# Side-chain preferences of a minibinder at a B30.2/SPRY domain

A loop tryptophan, surrounded by glutamates, an arginine and further aromatic rings, marks the site studied here. It belongs to a B30.2/SPRY domain-containing protein from Clupeocephala, the target of a 70-residue minibinder. All structures and binding outcomes below are computed predictions, not measurements.

Target sequence: SSEVHLDPETAHPKLMVSPRRDSVAYTDAWQPLPDVPERFDATLNVISLQSFSFGRHYWEIDVTGKTYWELGVTYPSILRKGASEDCWLGRGPESWCVEFFDGEYTAWHGGVPHQLPFTTAFCRIGVLCSFPAGLVTFVEVDRMTPLFSFCAGTFSDRLHLALCPGHNHDGKNA

Starting binder: MKIYEDDDDEDDDKKVDEILKLTLKEIKKFKNVFTPKNALKRVMARFGFSKKVLKRMKEKYADFEKVLKQ

Backbone model:
Amino acid sequence: SSEVHLDPETAHPKLMVSPRRDSVAYTDAWQPLPDVPERFDATLNVISLQSFSFGRHYWEIDVTGKTYWELGVTYPSILRKGASEDCWLGRGPESWCVEFFDGEYTAWHGGVPHQLPFTTAFCRIGVLCSFPAGLVTFVEVDRMTPLFSFCAGTFSDRLHLALCPGHNHDGKNA
Amino acid sequence: MKIYEDDDDEDDDKKVDEILKLTLKEIKKFKNVFTPKNALKRVMARFGFSKKVLKRMKEKYADFEKVLKQ
């Protein structure tokens, strides 16, 4: 597995990135942060500081108790500003994600949803990305059960881990 | 829209209208995939709304459900 650090300069102002940069939590208080070009200003997104363009990478994210989250990978070109779908993980060609909403799992890429046949609110999600194989795979960690795999083909740019923890929840890396 | 501080009153109606438009688009686009029942909550879950915006959304929510049935 890879150690990941979230980039606080990309985090929406209502997201609190931990000092170790390995977790993120929603807060109702708007943080007085500069509006730099990299920062998401409407969607509750944050991406990793590290990117990669080769090799296999694996992350585990603790989503225990959350009723909403999005997890995935993205090219750096994903739109940062505004509320439009172009900023949502998985809705454009720049990103691949799984979205969890109240017991429903949906895999998204290019605006195309794939509903997954799971209803259990899993506690820990693994994200495996093989850059040379063009694969992004999501697993449930306790049993290492595959949830979904994207066959992305040839990636055209470096990839970052991307998270949307949603309201009043946080994402943590293991 | 660049927001350094929390919401002010002049932007609340614009935010509500934007979210309703996004929600209607979501429902129309994916009517064969998702039911419209929880579409507003699913769209809203990725945004950091103030209590004022949520209150305004609740005021329009009852009307929104009637629009969905048309």

The binder's first helix lies against target Ala83, Glu85 and the central Trp88. Its second helix presents Arg42 to target Glu99, and Arg46 to both Glu70 and Glu99. Each round mutates the running best, initially this starting binder.

## Round 1: Y4Q, E5L, E18L, F47D

Following these mutations, the binder is predicted to bind far more weakly, and no reliable pose emerges. Binder loop residue Phe47 originally covers target Ala42, Thr43, Ala83 and Trp88, a largely nonpolar patch where an aspartate would probably be costly to bury. The other mutations alter neighbours of target Trp30 and Ala83 and may contribute.

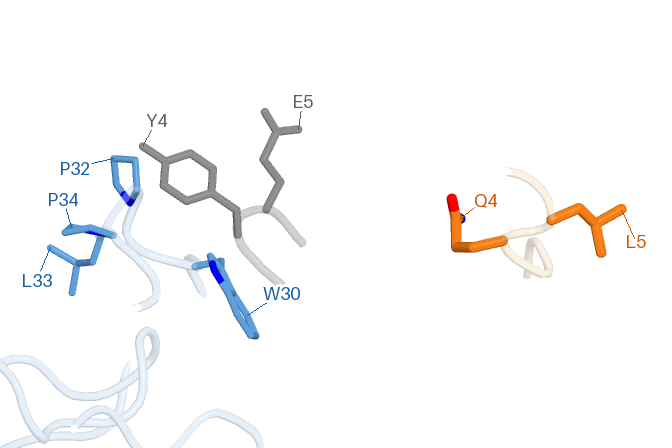
Y4Q and E5L overlaid on the earlier pose near target Trp30 and Pro32, with old side chains gray, new ones orange and target residues blue. These views use one predicted model apiece and draw its polar contacts as dashes; the text follows the consensus of the predictions, so the two can differ.

## Round 2: F30Y, F34N, V43N, G48Q

This variant is computed to be strongly destabilizing for binding, and its placement is uncertain. Binder Phe30 and Phe34 had shared target Trp108 and Pro113, while binder Val43 met Trp88. Making all three more polar plausibly erodes the hydrophobic contact.

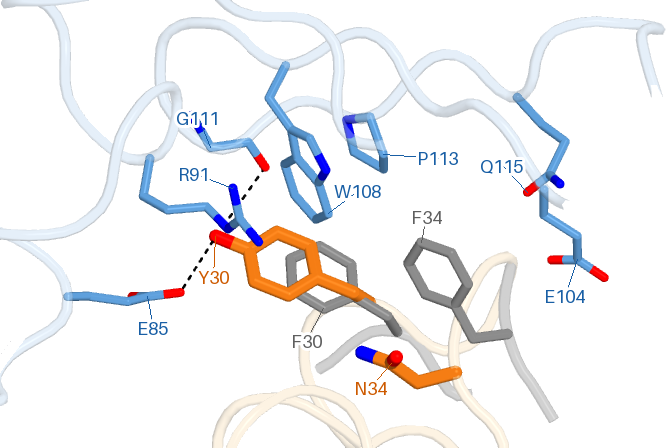
F30Y and F34N near target Trp108, Pro113 and Gln115.

## Round 3: E26R, K41E, A45I, F49E

With these mutations, the predicted hold on the target loosens greatly, leaving no dependable pose. Reversing the charge of binder Glu26 replaces its salt bridge to target Arg91 with potential repulsion. In the second helix, Lys41 and Ala45 had rested against target Phe101 and Tyr68, where added charge or bulk could also interfere.

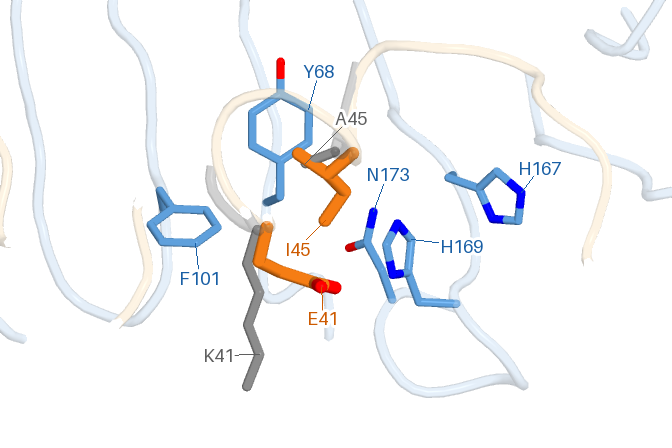
A45I and K41E near target Tyr68 and Phe101.

## Round 4: E5Q, L22R, E26K, R42L

Modelled binding strength for this variant is far below that of the running best, and its position is unresolved. The binder gives up the partners for two salt bridges, Glu26 to target Arg91 and Arg42 to target Glu99. Arginine also replaces Leu22, whose hydrocarbon side chain suited target Ala83 and Trp88. Any of these could matter.

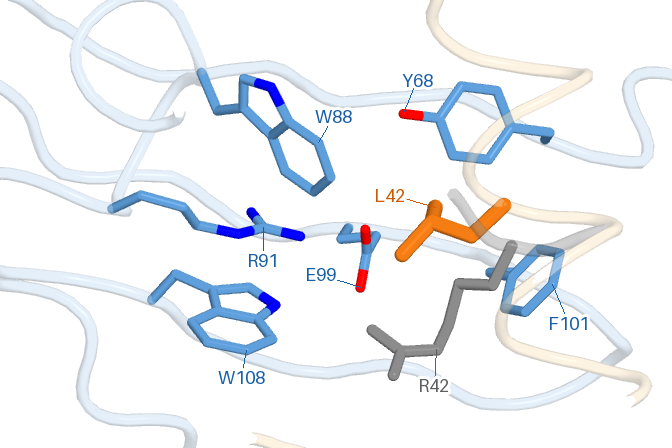
R42L near target Glu99 and Phe101.

## Round 5: D6Y, G48F

When D6Y and G48F are applied, binding should weaken sharply, and no credible pose is found. Binder Asp6 only grazes target Lys14, whereas the backbone of loop residue Gly48 hydrogen-bonds to it. Phenylalanine may crowd this loop or disfavor a conformation open to glycine.

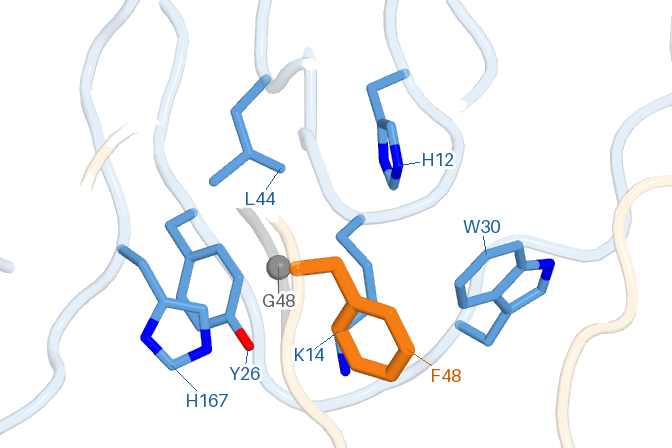
G48F near target His12, Lys14 and Trp30.

## Round 6: E18S, V33M

On the computed evidence, E18S with V33M is a loss for binding. The shorter Ser18 retains little contact with target Ala83. Binder Met33 still lies against target Pro113 and Gln115, but lacks the backbone hydrogen bond that valine made to Gln115. These small losses may add up.

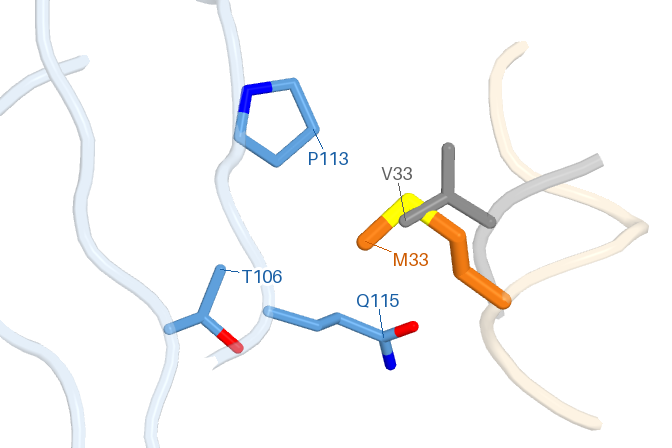
V33M near target Thr106, Pro113 and Gln115.

## Round 7: E5D, F47L

Following E5D and F47L, the binder is predicted to bind more strongly, and this variant becomes the running best. Binder Leu47 keeps target Thr43 and Ala83 but relinquishes Ala42 and Trp88. Meanwhile, binder Glu26 reaches Trp88, and Asn38 hydrogen-bonds to target Glu104. The smaller hydrophobe may let the helices settle better. Position 5 only brushes target Trp30 before and after, making F47L the likelier cause, although it is not tested alone.

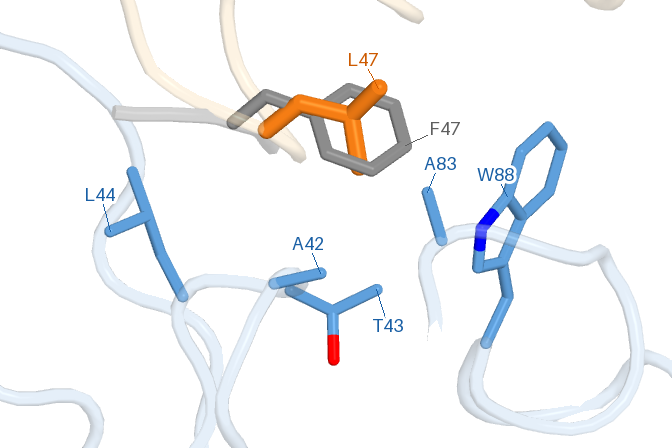
F47L near target Thr43, Ala83 and Trp88.

## Round 8: D6E, F34W, L47F, F49N

The prediction for this variant is a large destabilization of binding. Binder Phe47 recovers its original contacts, so touching more residues evidently offers no guarantee. Asn49 loses the close contact that phenylalanine made with target His167 and His169. At binder position 34, tryptophan leaves target Trp108 for Phe101 and Glu104, and the hydrogen bond from binder Asn38 to Glu104 disappears.

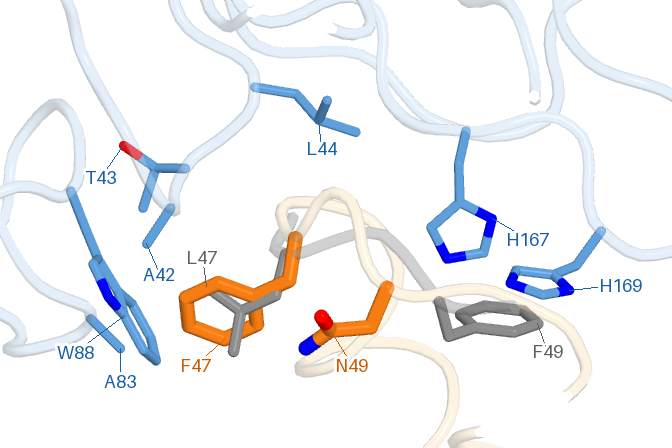
L47F and F49N near target Thr43, Trp88, His167 and His169.

## Round 9: I3K, M44L, K51E, A62P

With these mutations, the modelled hold is essentially unchanged, and the running best stands. Binder Lys3 abandons isoleucine's contacts with target Pro32, Leu33 and Pro34. Glu51, in the third helix, hydrogen-bonds to target His169 but approaches the like-charged Asp28. Binder positions 44 and 62 contribute little contact either way, so gains and losses may cancel.

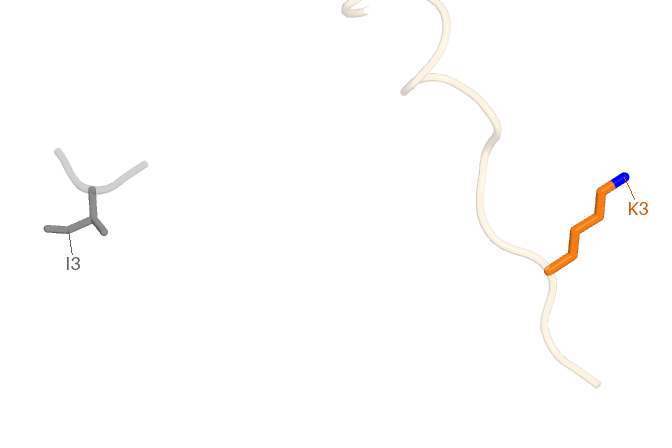
I3K, with the old binder overlaid on the new pose and no target residue near enough to draw.

## Round 10: E26K, F30R, F34W, F49L

Predicted binding strength is much lower than for the running best, and the pose shifts. Binder Lys26 pairs with target Glu85 but faces the positive Arg91, while binder Lys29 loses its own bridge to Glu85. Arg30 and Trp34 largely forfeit the contact that both phenylalanines made with target Trp108, and Leu49 leaves target His167 and His169. The new ion pair apparently cannot compensate.

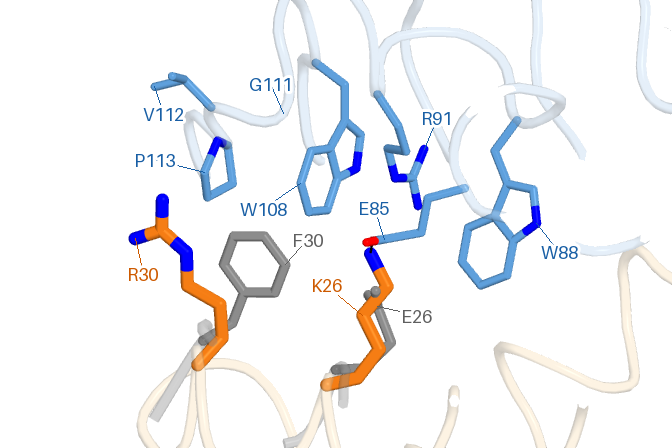
E26K and F30R near target Glu85, Arg91 and Trp108.

## Round 11: Y4W, L20F, V33K, V67K

When these mutations are applied, binding is expected to strengthen, and the variant becomes the running best. In a shifted pose, binder loop residue Lys33 trades valine's contacts with target Gln115 for a salt bridge to Glu104. Binder Lys29 gains contact with target Trp108 and a hydrogen bond to the Gly111 backbone. Trp4 gives up tyrosine's extensive contacts around target Trp30 and Asp35, and binder positions 20 and 67 stay off the interface. The new lysine interactions are a plausible, unisolated source of the gain.

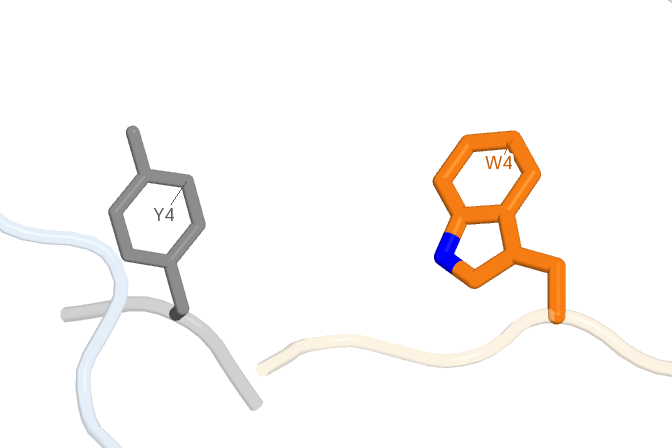
Y4W, with the old binder overlaid on the new pose and no target residue within drawing range.

## Round 12: K29R, M44L

By the prediction, this pair makes little difference to binding, and it is not carried forward. Binder Arg29 preserves the bridge to target Glu85 and the contact with Trp108, though not the bond to Gly111. Binder Leu44 keeps methionine's hydrogen bond to target His167, as suits an interaction made through the backbone.

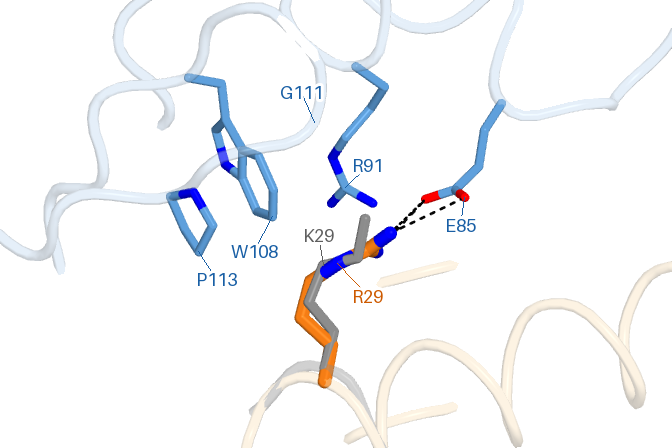
K29R near target Glu85, Trp108 and Gly111.

## Round 13: E18Q, L22F, K29L, L47A

Following these mutations, the binder is computed to bind far more weakly. Binder Leu29 still meets target Trp108 but cannot pair with Glu85 or bond to Gly111 as lysine did. Ala47 touches target Trp88 but vacates Thr43 and Ala83, suggesting that it is too small. New contacts from binder Gln18 to target Ala83, and from Phe22 to Glu85 and Arg91, do not rescue the variant.

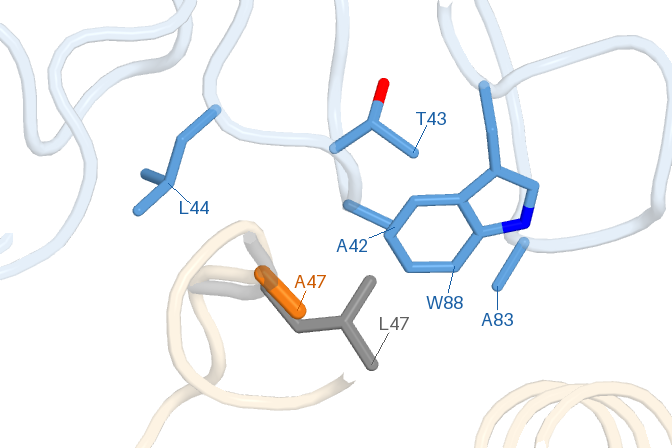
L47A near target Thr43, Ala83 and Trp88.

## Round 14: E26D, K33V, V43M, L47F

This variant is predicted to destabilize binding severely. Binder Asp26 still bridges to target Arg91, and Met43 still meets Trp88. The reversions, however, undo features of both earlier gains: Val33 loses the bridge to target Glu104, and Phe47 loses leucine's backbone hydrogen bond to target His167. Binder Lys29 also parts from target Trp108 and Gly111.

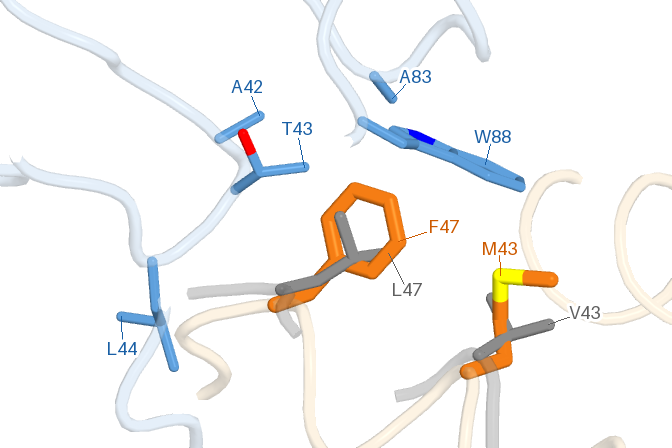
L47F and V43M near target Thr43, Ala83 and Trp88.

## Round 15: K29R, R42T, R46M, F49M

With these mutations, the predicted hold slackens drastically, and the binder cannot be placed reliably. K29R was tolerated in round 12, which points to the other three. Binder Arg46 had bridged target Glu70 and Glu99 and hydrogen-bonded to Tyr68, while Arg42 also bridged Glu99. Neutral replacements probably leave these acids without partners, and Met49 removes a ring from beside target His167.

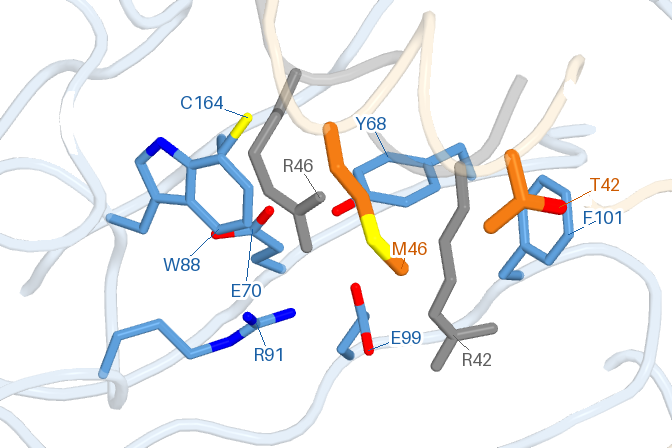
R46M and R42T overlaid on the earlier pose near target Tyr68, Glu70 and Glu99.

## What the target asks of a binder

The best design overall comes from round 11 and carries Y4W, E5D, L20F, V33K, F47L and V67K. Its interface is modelled with confidence, and its predicted binding is far better than that of the starting binder.

Final binder: MKIWDDDDDEDDDKKVDEIFKLTLKEIKKFKNKFTPKNALKRVMARLGFSKKVLKRMKEKYADFEKKLKQ

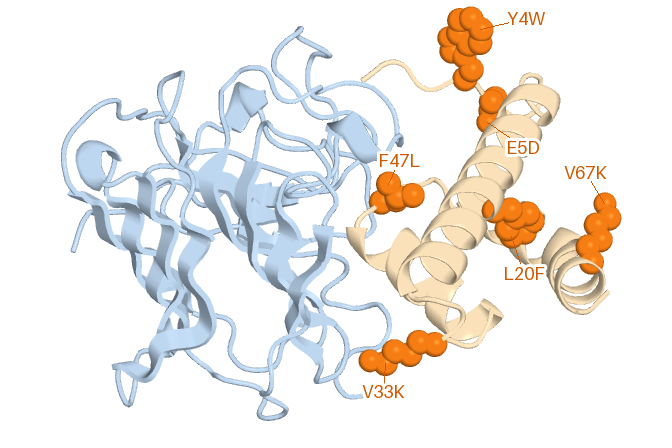
The final complex, with the target pale blue, the binder pale orange and side chains that differ from the start shown as orange spheres.

Because mutations always come in groups, individual preferences remain inferences. The predictions favor a binder that complements the target's charges: arginines at 42 and 46 for target Glu99 and Glu70, lysine at 33 for Glu104, lysine or arginine at 29 for Glu85, and glutamate at 26 for Arg91.

Between these pairs, they favor nonpolar side chains of fitting size: binder Leu22 and Val43 against target Trp88, Phe30 against Trp108, Leu47 against Thr43 and Ala83, and Phe49 beside His167. Glycine at 48 appears to suit a loop that binds largely through its backbone, while binder position 44 accepts methionine or leucine.

The changes to avoid, all found in variants predicted to bind much more weakly, are a positive charge at binder position 26, loss of charge at 29, 42 or 46, replacement of Phe30, Phe34, Gly48 or Phe49, and aspartate, alanine or a return to phenylalanine at 47.